Substitutions in a minibinder against a sigma factor region 4 protein

The binder covered a helical surface of its target, an RNA polymerase sigma factor 70 region 4 type 2 domain-containing protein from Eubacteriales. This surface was rich in arginine and lysine and also presented a phenylalanine, a histidine and a serine. All structures were modeled, and every effect on binding is a prediction drawn from them rather than a measurement.

Target sequence: MDRAHWTPEDLARGYAREEGGYRCAACGRLFEEGEVYPSGGRFYTASRAVALHLEREHPDYLQTGLIDSDSKYNTLTRNQRRLYALFAQGLPDKEVAARLGVSVSTVRHQKFVFREKAKQARHYLAIYEGVFGCCSTDGAIVALCERAEEVDGQ

Starting sequence of the 64-residue minibinder: SARERARREFIRSFLEFAADDMGLTPEEIAVVAARVERIAEENPDMSNDELFERGQEVVDEVQQ

Modelled complex:
């Protein structure tokens, strides 16, 4: 599944709006808009159904679908993947440090670096979207961004 | 200067991080800020990575 044009929010939550419904990033299942999804004696819209599906069937999506993703856009080193997976578990810094065999100071420093990289990434994305007008979930705008990238990048 | 502005922005980012991650009270933030700013003034060529480590030491001292 090609997620190169998903918004950061869609990547993080693990599903994105497509024509006709919502696509799960973890398994590729389409939840069709206009259909009703029964679960546990209740009925859900497609967007709510895909969110519940991720919670129930793909509870490890953040780790397996993002941190450990084999996408060429995942530039995390092996050490960063291990560290960020521990952060994703919500472990205290002392426990993270103990598991990695490093100091708490090192863990805090790397957490700070991670936070600063997130700020830099948001700023970089804002520049790109301002230059090319590409930050909408509107399919037409996404397609224009794809064409601009193909012309520039060949 | 651009260098002094970048240093002030780094210190701000560090203090925000320390407040969020290390749980500083407003009084502790003020003490840490003053001490980190003094360290930066006394060491104009210190790298931001080294200033970060010195800042962590200050936080640990303030929190016991």

The site ran from S105 to K119 of the target. On binder helix 1, F10, S13 and F17 gathered around target F112, M22 lay against target R108, and D20 and D21 formed salt bridges with target R115 and K111, respectively. On binder helix 3, D49 hydrogen-bonded to target H109, F52 rested among target R108, H109 and F112, Q56 met target S105 and R108, and D60 paired with that same arginine. Each candidate was made by substitution in the best binder so far, called the parent.

The first candidate combined D21E on helix 1 with E53F on helix 3. Binder D21 had paired with target K111 while lying near the like charge of target D93, and binder E53 had made no lasting contact. Once both substitutions were made, the binder was predicted to grip the target more tightly than the starting design did, and it became the parent. E21 kept the salt bridge without the close approach to D93, and F53 lay against target S105 and H109. Binder D20 also settled against target R115, while binder D49 lost its packing with H109 and binder D60 its salt bridge with target R108. Either reduced repulsion or the added aromatic surface could have helped, and this candidate alone did not separate them.

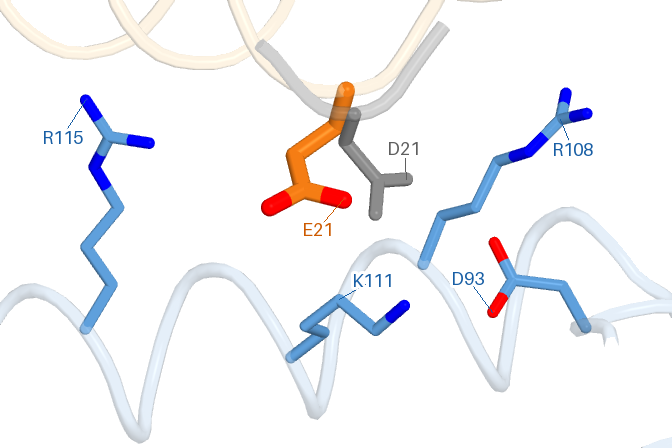
Binder substitution D21E beside target D93, R108, K111 and R115, with the old side chain in gray, the new one in orange and target residues in blue. Only one of the repeated predictions is pictured each time, with dashes for its possible hydrogen bonds; a bond that most other predictions lack is treated as absent in the text.

F10A removed a ring on binder helix 1 that had rested against target F112. With this substitution, the modeled grip was far worse, and the parent was kept. The alanine made no consistent contact with the target, probably because a methyl group could not span the gap that the ring had filled.

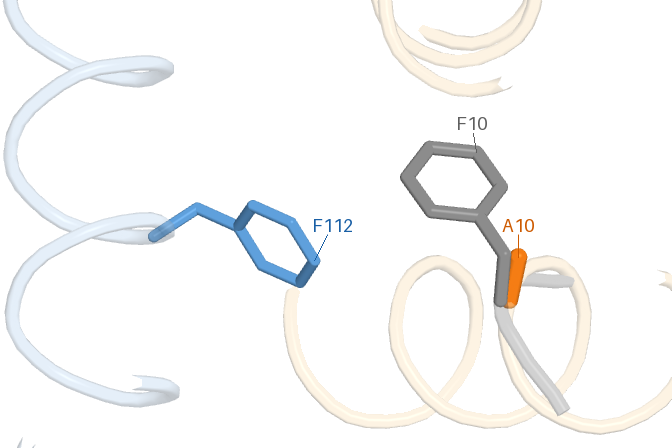
Binder substitution F10A beside target F112.

E21Y placed a tyrosine where the binder's glutamate had lain along target K111 and paired with its charge. Following this change, the complex was predicted to be far less stable, and the candidate was dropped. It could not be placed reliably on the target, so the tyrosine's contacts were unknown. Exchanging an acid for a bulky, neutral ring plausibly cost the attraction to the lysine.

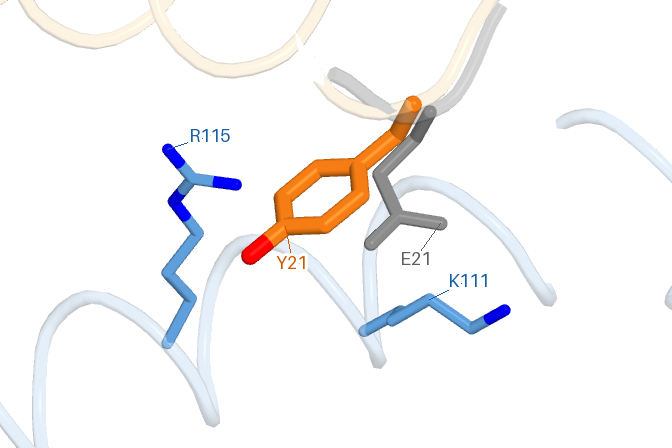
Binder substitution E21Y, overlaid on the parent's pose, with target K111 and R115.

E21D shortened the same partner of target K111 back to aspartate. Once it was made, the binder was expected to hold about as tightly as the parent, which was retained. D21 formed the salt bridge and again came close to target D93. Either acid therefore appeared to serve, which pointed to E53F as the main source of the first candidate's gain.

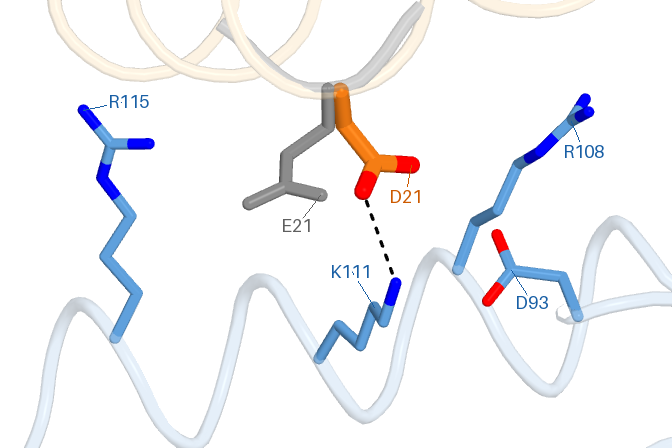
Binder substitution E21D with target D93, R108, K111 and R115.

F52L altered the helix 3 residue whose ring touched target R108, H109 and F112. With leucine there, the predicted grip was far worse, and F52 stayed. L52 still reached H109 and F112 but not R108, and binder Q56 also lost its packing against that arginine. A broad, flat, nonpolar ring seemed to be needed to cover all three target side chains together.

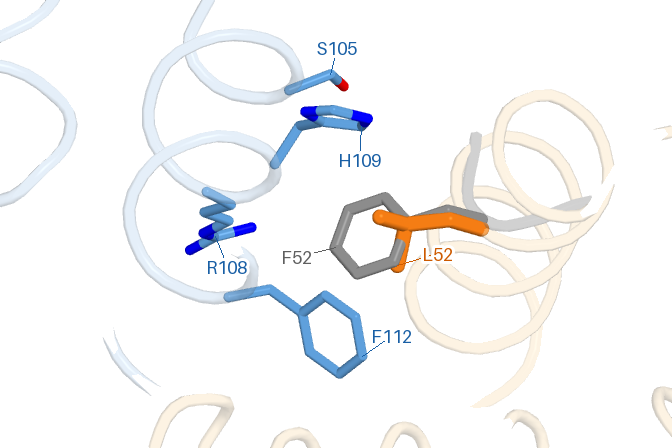
Binder substitution F52L with target S105, R108, H109 and F112.

Another candidate paired E21D, at the salt bridge to target K111, with E41A, at a helix 2 position that had no regular contact with the target. Following these substitutions, the computed complex was about equally stable, and neither was carried forward. D21 lay against K111 and kept the charge pair, again near target D93, while A41 remained outside the interface. Since E21D alone had made little difference, the binder's glutamate at position 41 appeared dispensable.

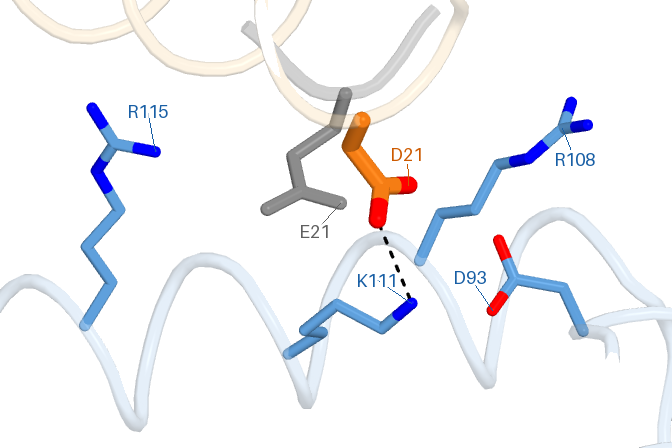
The E21D substitution of this binder, with target D93, R108, K111 and R115.

F17V replaced a helix 1 ring that lay against target R108, K111 and F112. Once valine was introduced, the binder was predicted to hold far more loosely than the parent, and the change was discarded. No dependable binding arrangement emerged. A phenylalanine can cover both a neighboring ring and the hydrocarbon stems of arginine and lysine, and valine was probably too short to do so. Its branching near the backbone also suits helices less well.

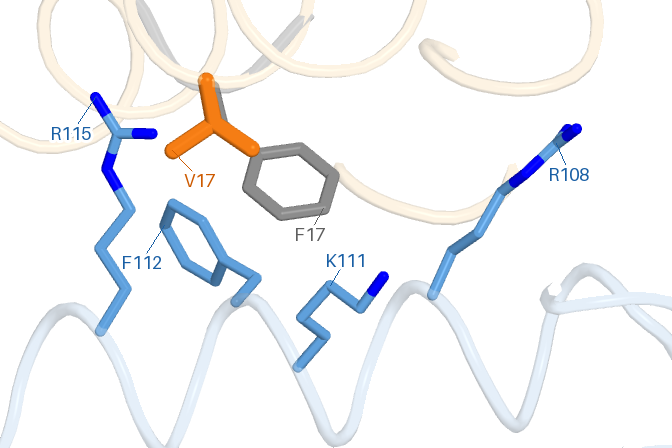
Binder substitution F17V, overlaid on the parent's pose, with target R108, K111, F112 and R115.

F17T was combined with D60Y, changing the ring that met target R108, K111 and F112 along with a helix 3 aspartate that only grazed R108. With this pair, the binder gripped far worse in the prediction, and the parent stood. The candidate's position on the target was uncertain. A small, polar threonine was a likely poor replacement for the ring, although its effect could not be separated from that of the tyrosine.

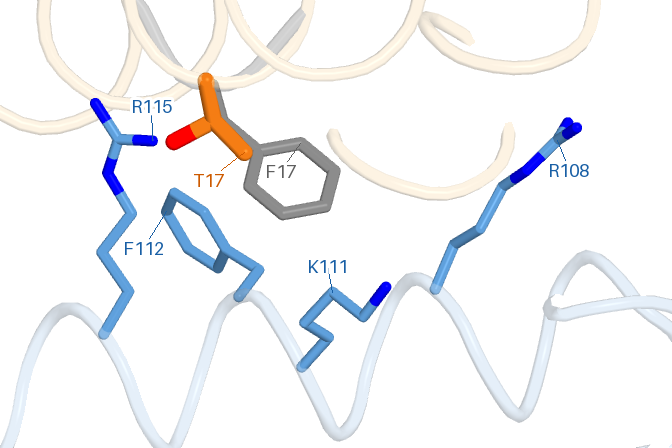
Binder substitution F17T, overlaid on the parent's pose, with target R108, K111, F112 and R115.

F14Y added a hydroxyl to a helix 1 ring that made only glancing contact with target F112. Following the substitution, the modeled complex was about as stable as before, and F14 was retained. Y14 touched F112 just as lightly. Elsewhere, binder Q56 gained a hydrogen bond to target R108 and lost one to the backbone of target S105. Position 14 seemed peripheral enough to accept the hydroxyl without profiting from it.

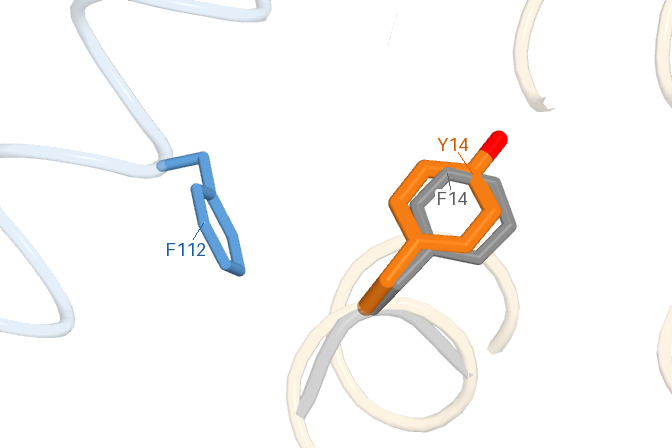
Binder substitution F14Y beside target F112.

F17P and F52I together replaced two binder rings that shared target R108 and F112, the former also touching target K111 and the latter target H109. Once both were made, the expected grip was far looser than the parent's, and the pair was rejected. The model gave no trustworthy placement. Proline may have distorted helix 1, and both substitutions removed aromatic surface, so the loss could not be assigned to either alone.

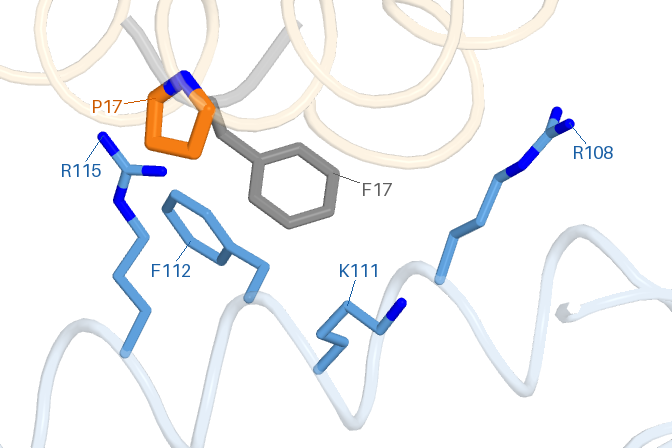
Binder substitution F17P, overlaid on the parent's pose, with target R108, K111, F112 and R115.

S13Q and F17I changed adjacent turns of helix 1, where the serine had touched target F112 and the phenylalanine target R108, K111 and F112. With these substitutions, predicted binding was far worse, and neither was kept. The new contacts could not be established with confidence. The result was consistent with position 17 needing a ring rather than just a hydrophobic side chain, but the longer glutamine might also have crowded F112.

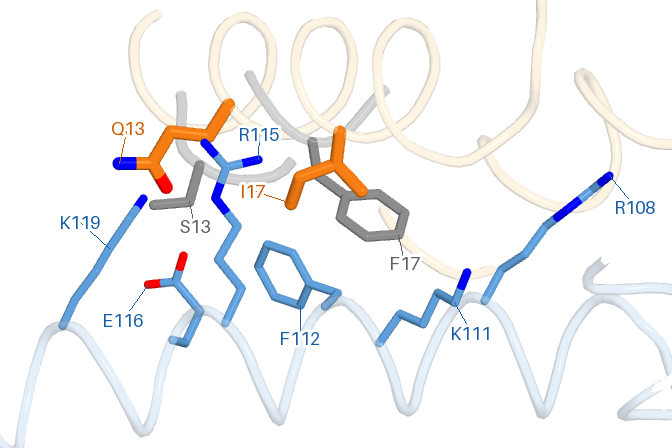
Binder substitutions F17I and S13Q with target R108, K111, F112, R115, E116 and K119.

Q56D put an acid on helix 3, where glutamine had lain against target S105 and R108 and hydrogen-bonded to the serine's backbone. Following this substitution, the complex was predicted to be more stable, and the candidate became the parent. D56 stayed against S105, hydrogen-bonded to it and formed a salt bridge with R108, while binder D60 regained its own salt bridge to that arginine. The gain probably came from two carboxylates, a helical turn apart, converging on one positive side chain.

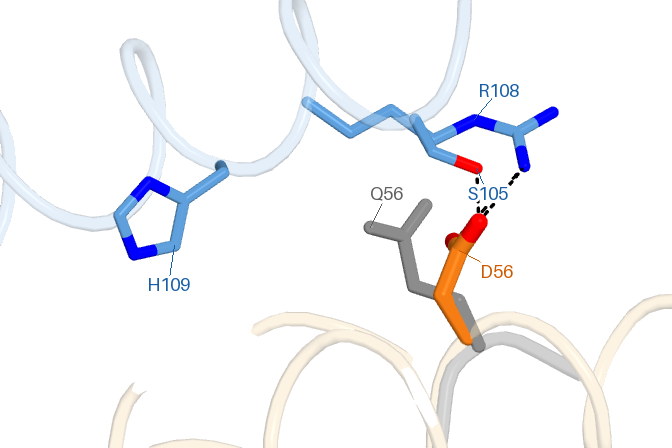
Binder substitution Q56D with target S105, R108 and H109.

F53E restored the original glutamate in place of the binder ring that covered target S105 and H109. Once it was made, the binder was computed to hold more loosely than the new parent, so F53 remained. E53 found no lasting partner, although binder D49 resumed packing against H109. This single change supported the inference that the ring at position 53 supplied useful contact surface.

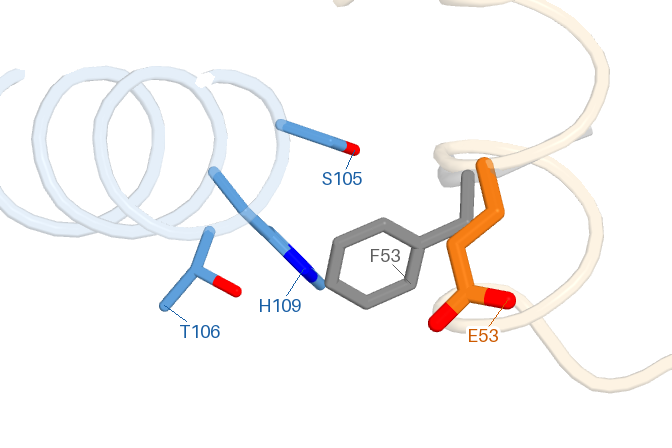
Binder substitution F53E with target S105, T106 and H109.

F52H exchanged the binder ring lying among target R108, H109 and F112 for an imidazole. With histidine there, the predicted grip was far worse, and the parent was unchanged. The binder's placement was too uncertain to read contacts from. Taken with F52L, this suggested that neither a smaller, polar ring nor an aliphatic side chain could stand in for phenylalanine.

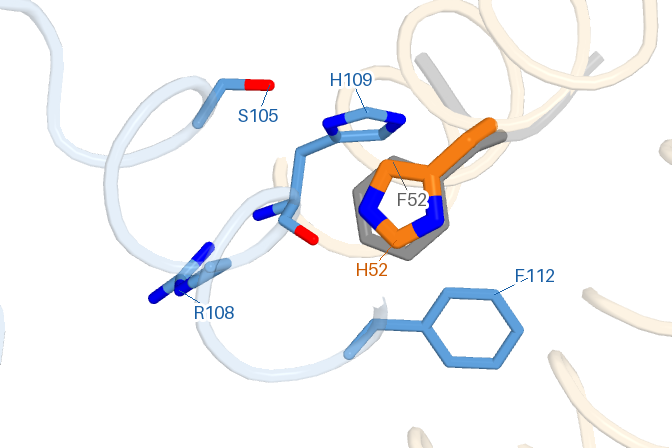
Binder substitution F52H with target S105, R108, H109 and F112.

R3K swapped one basic residue for another near the start of helix 1, where the arginine had no persistent target contact. Following the swap, the modeled complex was about equally stable, and R3 was kept. The lysine likewise stayed clear of the target, and conserving charge away from the interface presumably changed little.

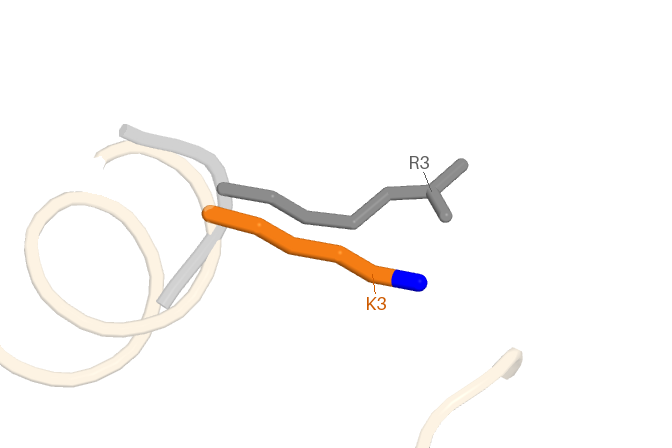
Binder substitution R3K, with no target residue near enough to be drawn.

F10N introduced a small amide in place of the helix 1 ring that leaned on target F112. Once it was made, the binder was predicted to grip far more loosely than the parent, and it was set aside. No reliable bound arrangement was found. Like alanine before it, asparagine probably lacked the reach and nonpolar surface to cover F112.

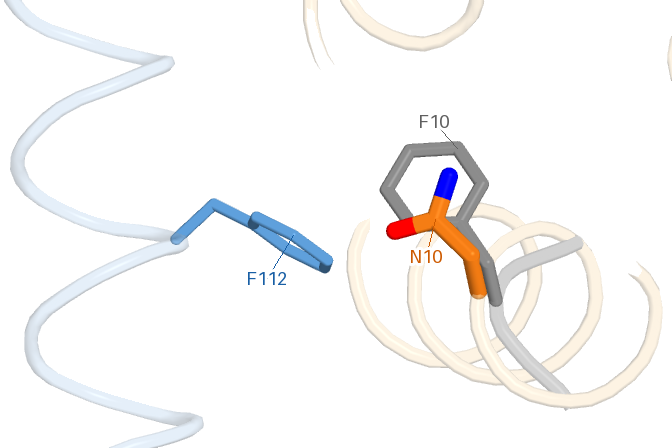
Binder substitution F10N, overlaid on the parent's pose, with target F112.

V59A trimmed a helix 3 residue that had no sustained contact with the target. With alanine there, the binder was predicted to grip better, and the substitution was carried forward. A59 made no such contact either, so the contacts did not explain the gain. Alanine favors helices more than valine does and might have steadied the segment bearing binder D56 and D60, but this remained conjecture.

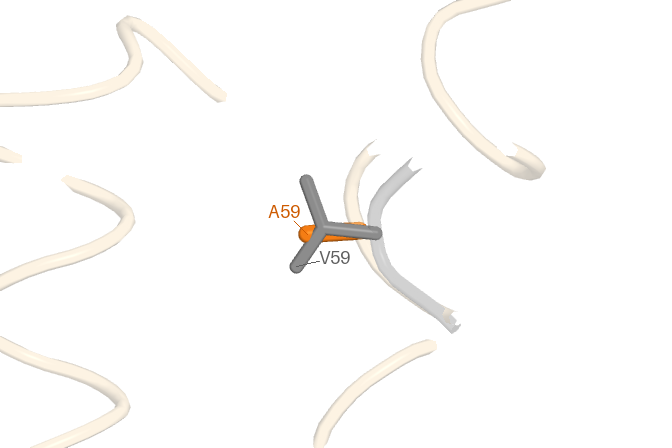
Binder substitution V59A, with no target residue near enough to be drawn.

That candidate was the best overall. It carried D21E, E53F, Q56D and V59A and was predicted to bind far better than the starting design.

Final sequence: SARERARREFIRSFLEFAADEMGLTPEEIAVVAARVERIAEENPDMSNDELFFRGDEVADEVQQ

Its interface was modeled with confidence. Binder F10, S13, F17 and F52 surrounded target F112, while binder F53 covered target S105 and H109. Salt bridges joined binder D56 and D60 to target R108, binder E21 to target K111, binder D20 and E21 to target R115, and binder E16 to target K119.

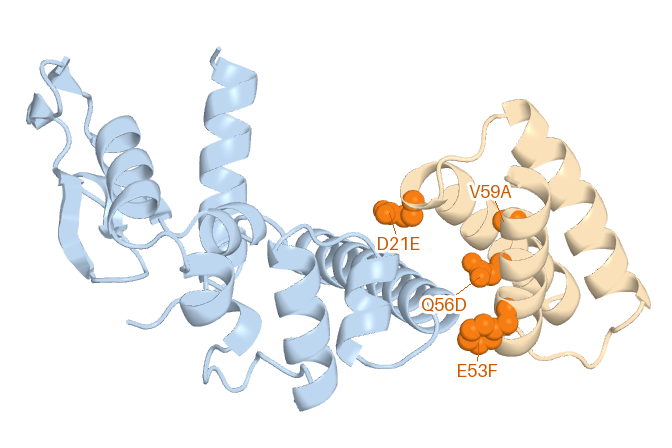
The whole final complex, with the target in pale blue, the binder in pale orange and the side chains that differ from the start as orange spheres.

Overall, the predictions favored a binder with an aromatic center bordered by acids. Phenylalanines at binder positions 10, 17 and 52 carried the interface around target F112, and another at 53 usefully extended it over target S105 and H109. At the border, the models favored aspartate at 56 facing target R108 and either acid at 21 facing target K111. Binder E16, D20, D49 and D60 supplied further polar contacts, though none was tested alone. Outside the interface, alanine was preferred to valine at 59, and the changes tried at 3 and 41, like tyrosine at the peripheral position 14, mattered little. The changes to avoid were smaller, aliphatic or polar replacements for the three central rings, a return to glutamate at 53, and a bulky neutral residue in place of the acid at 21.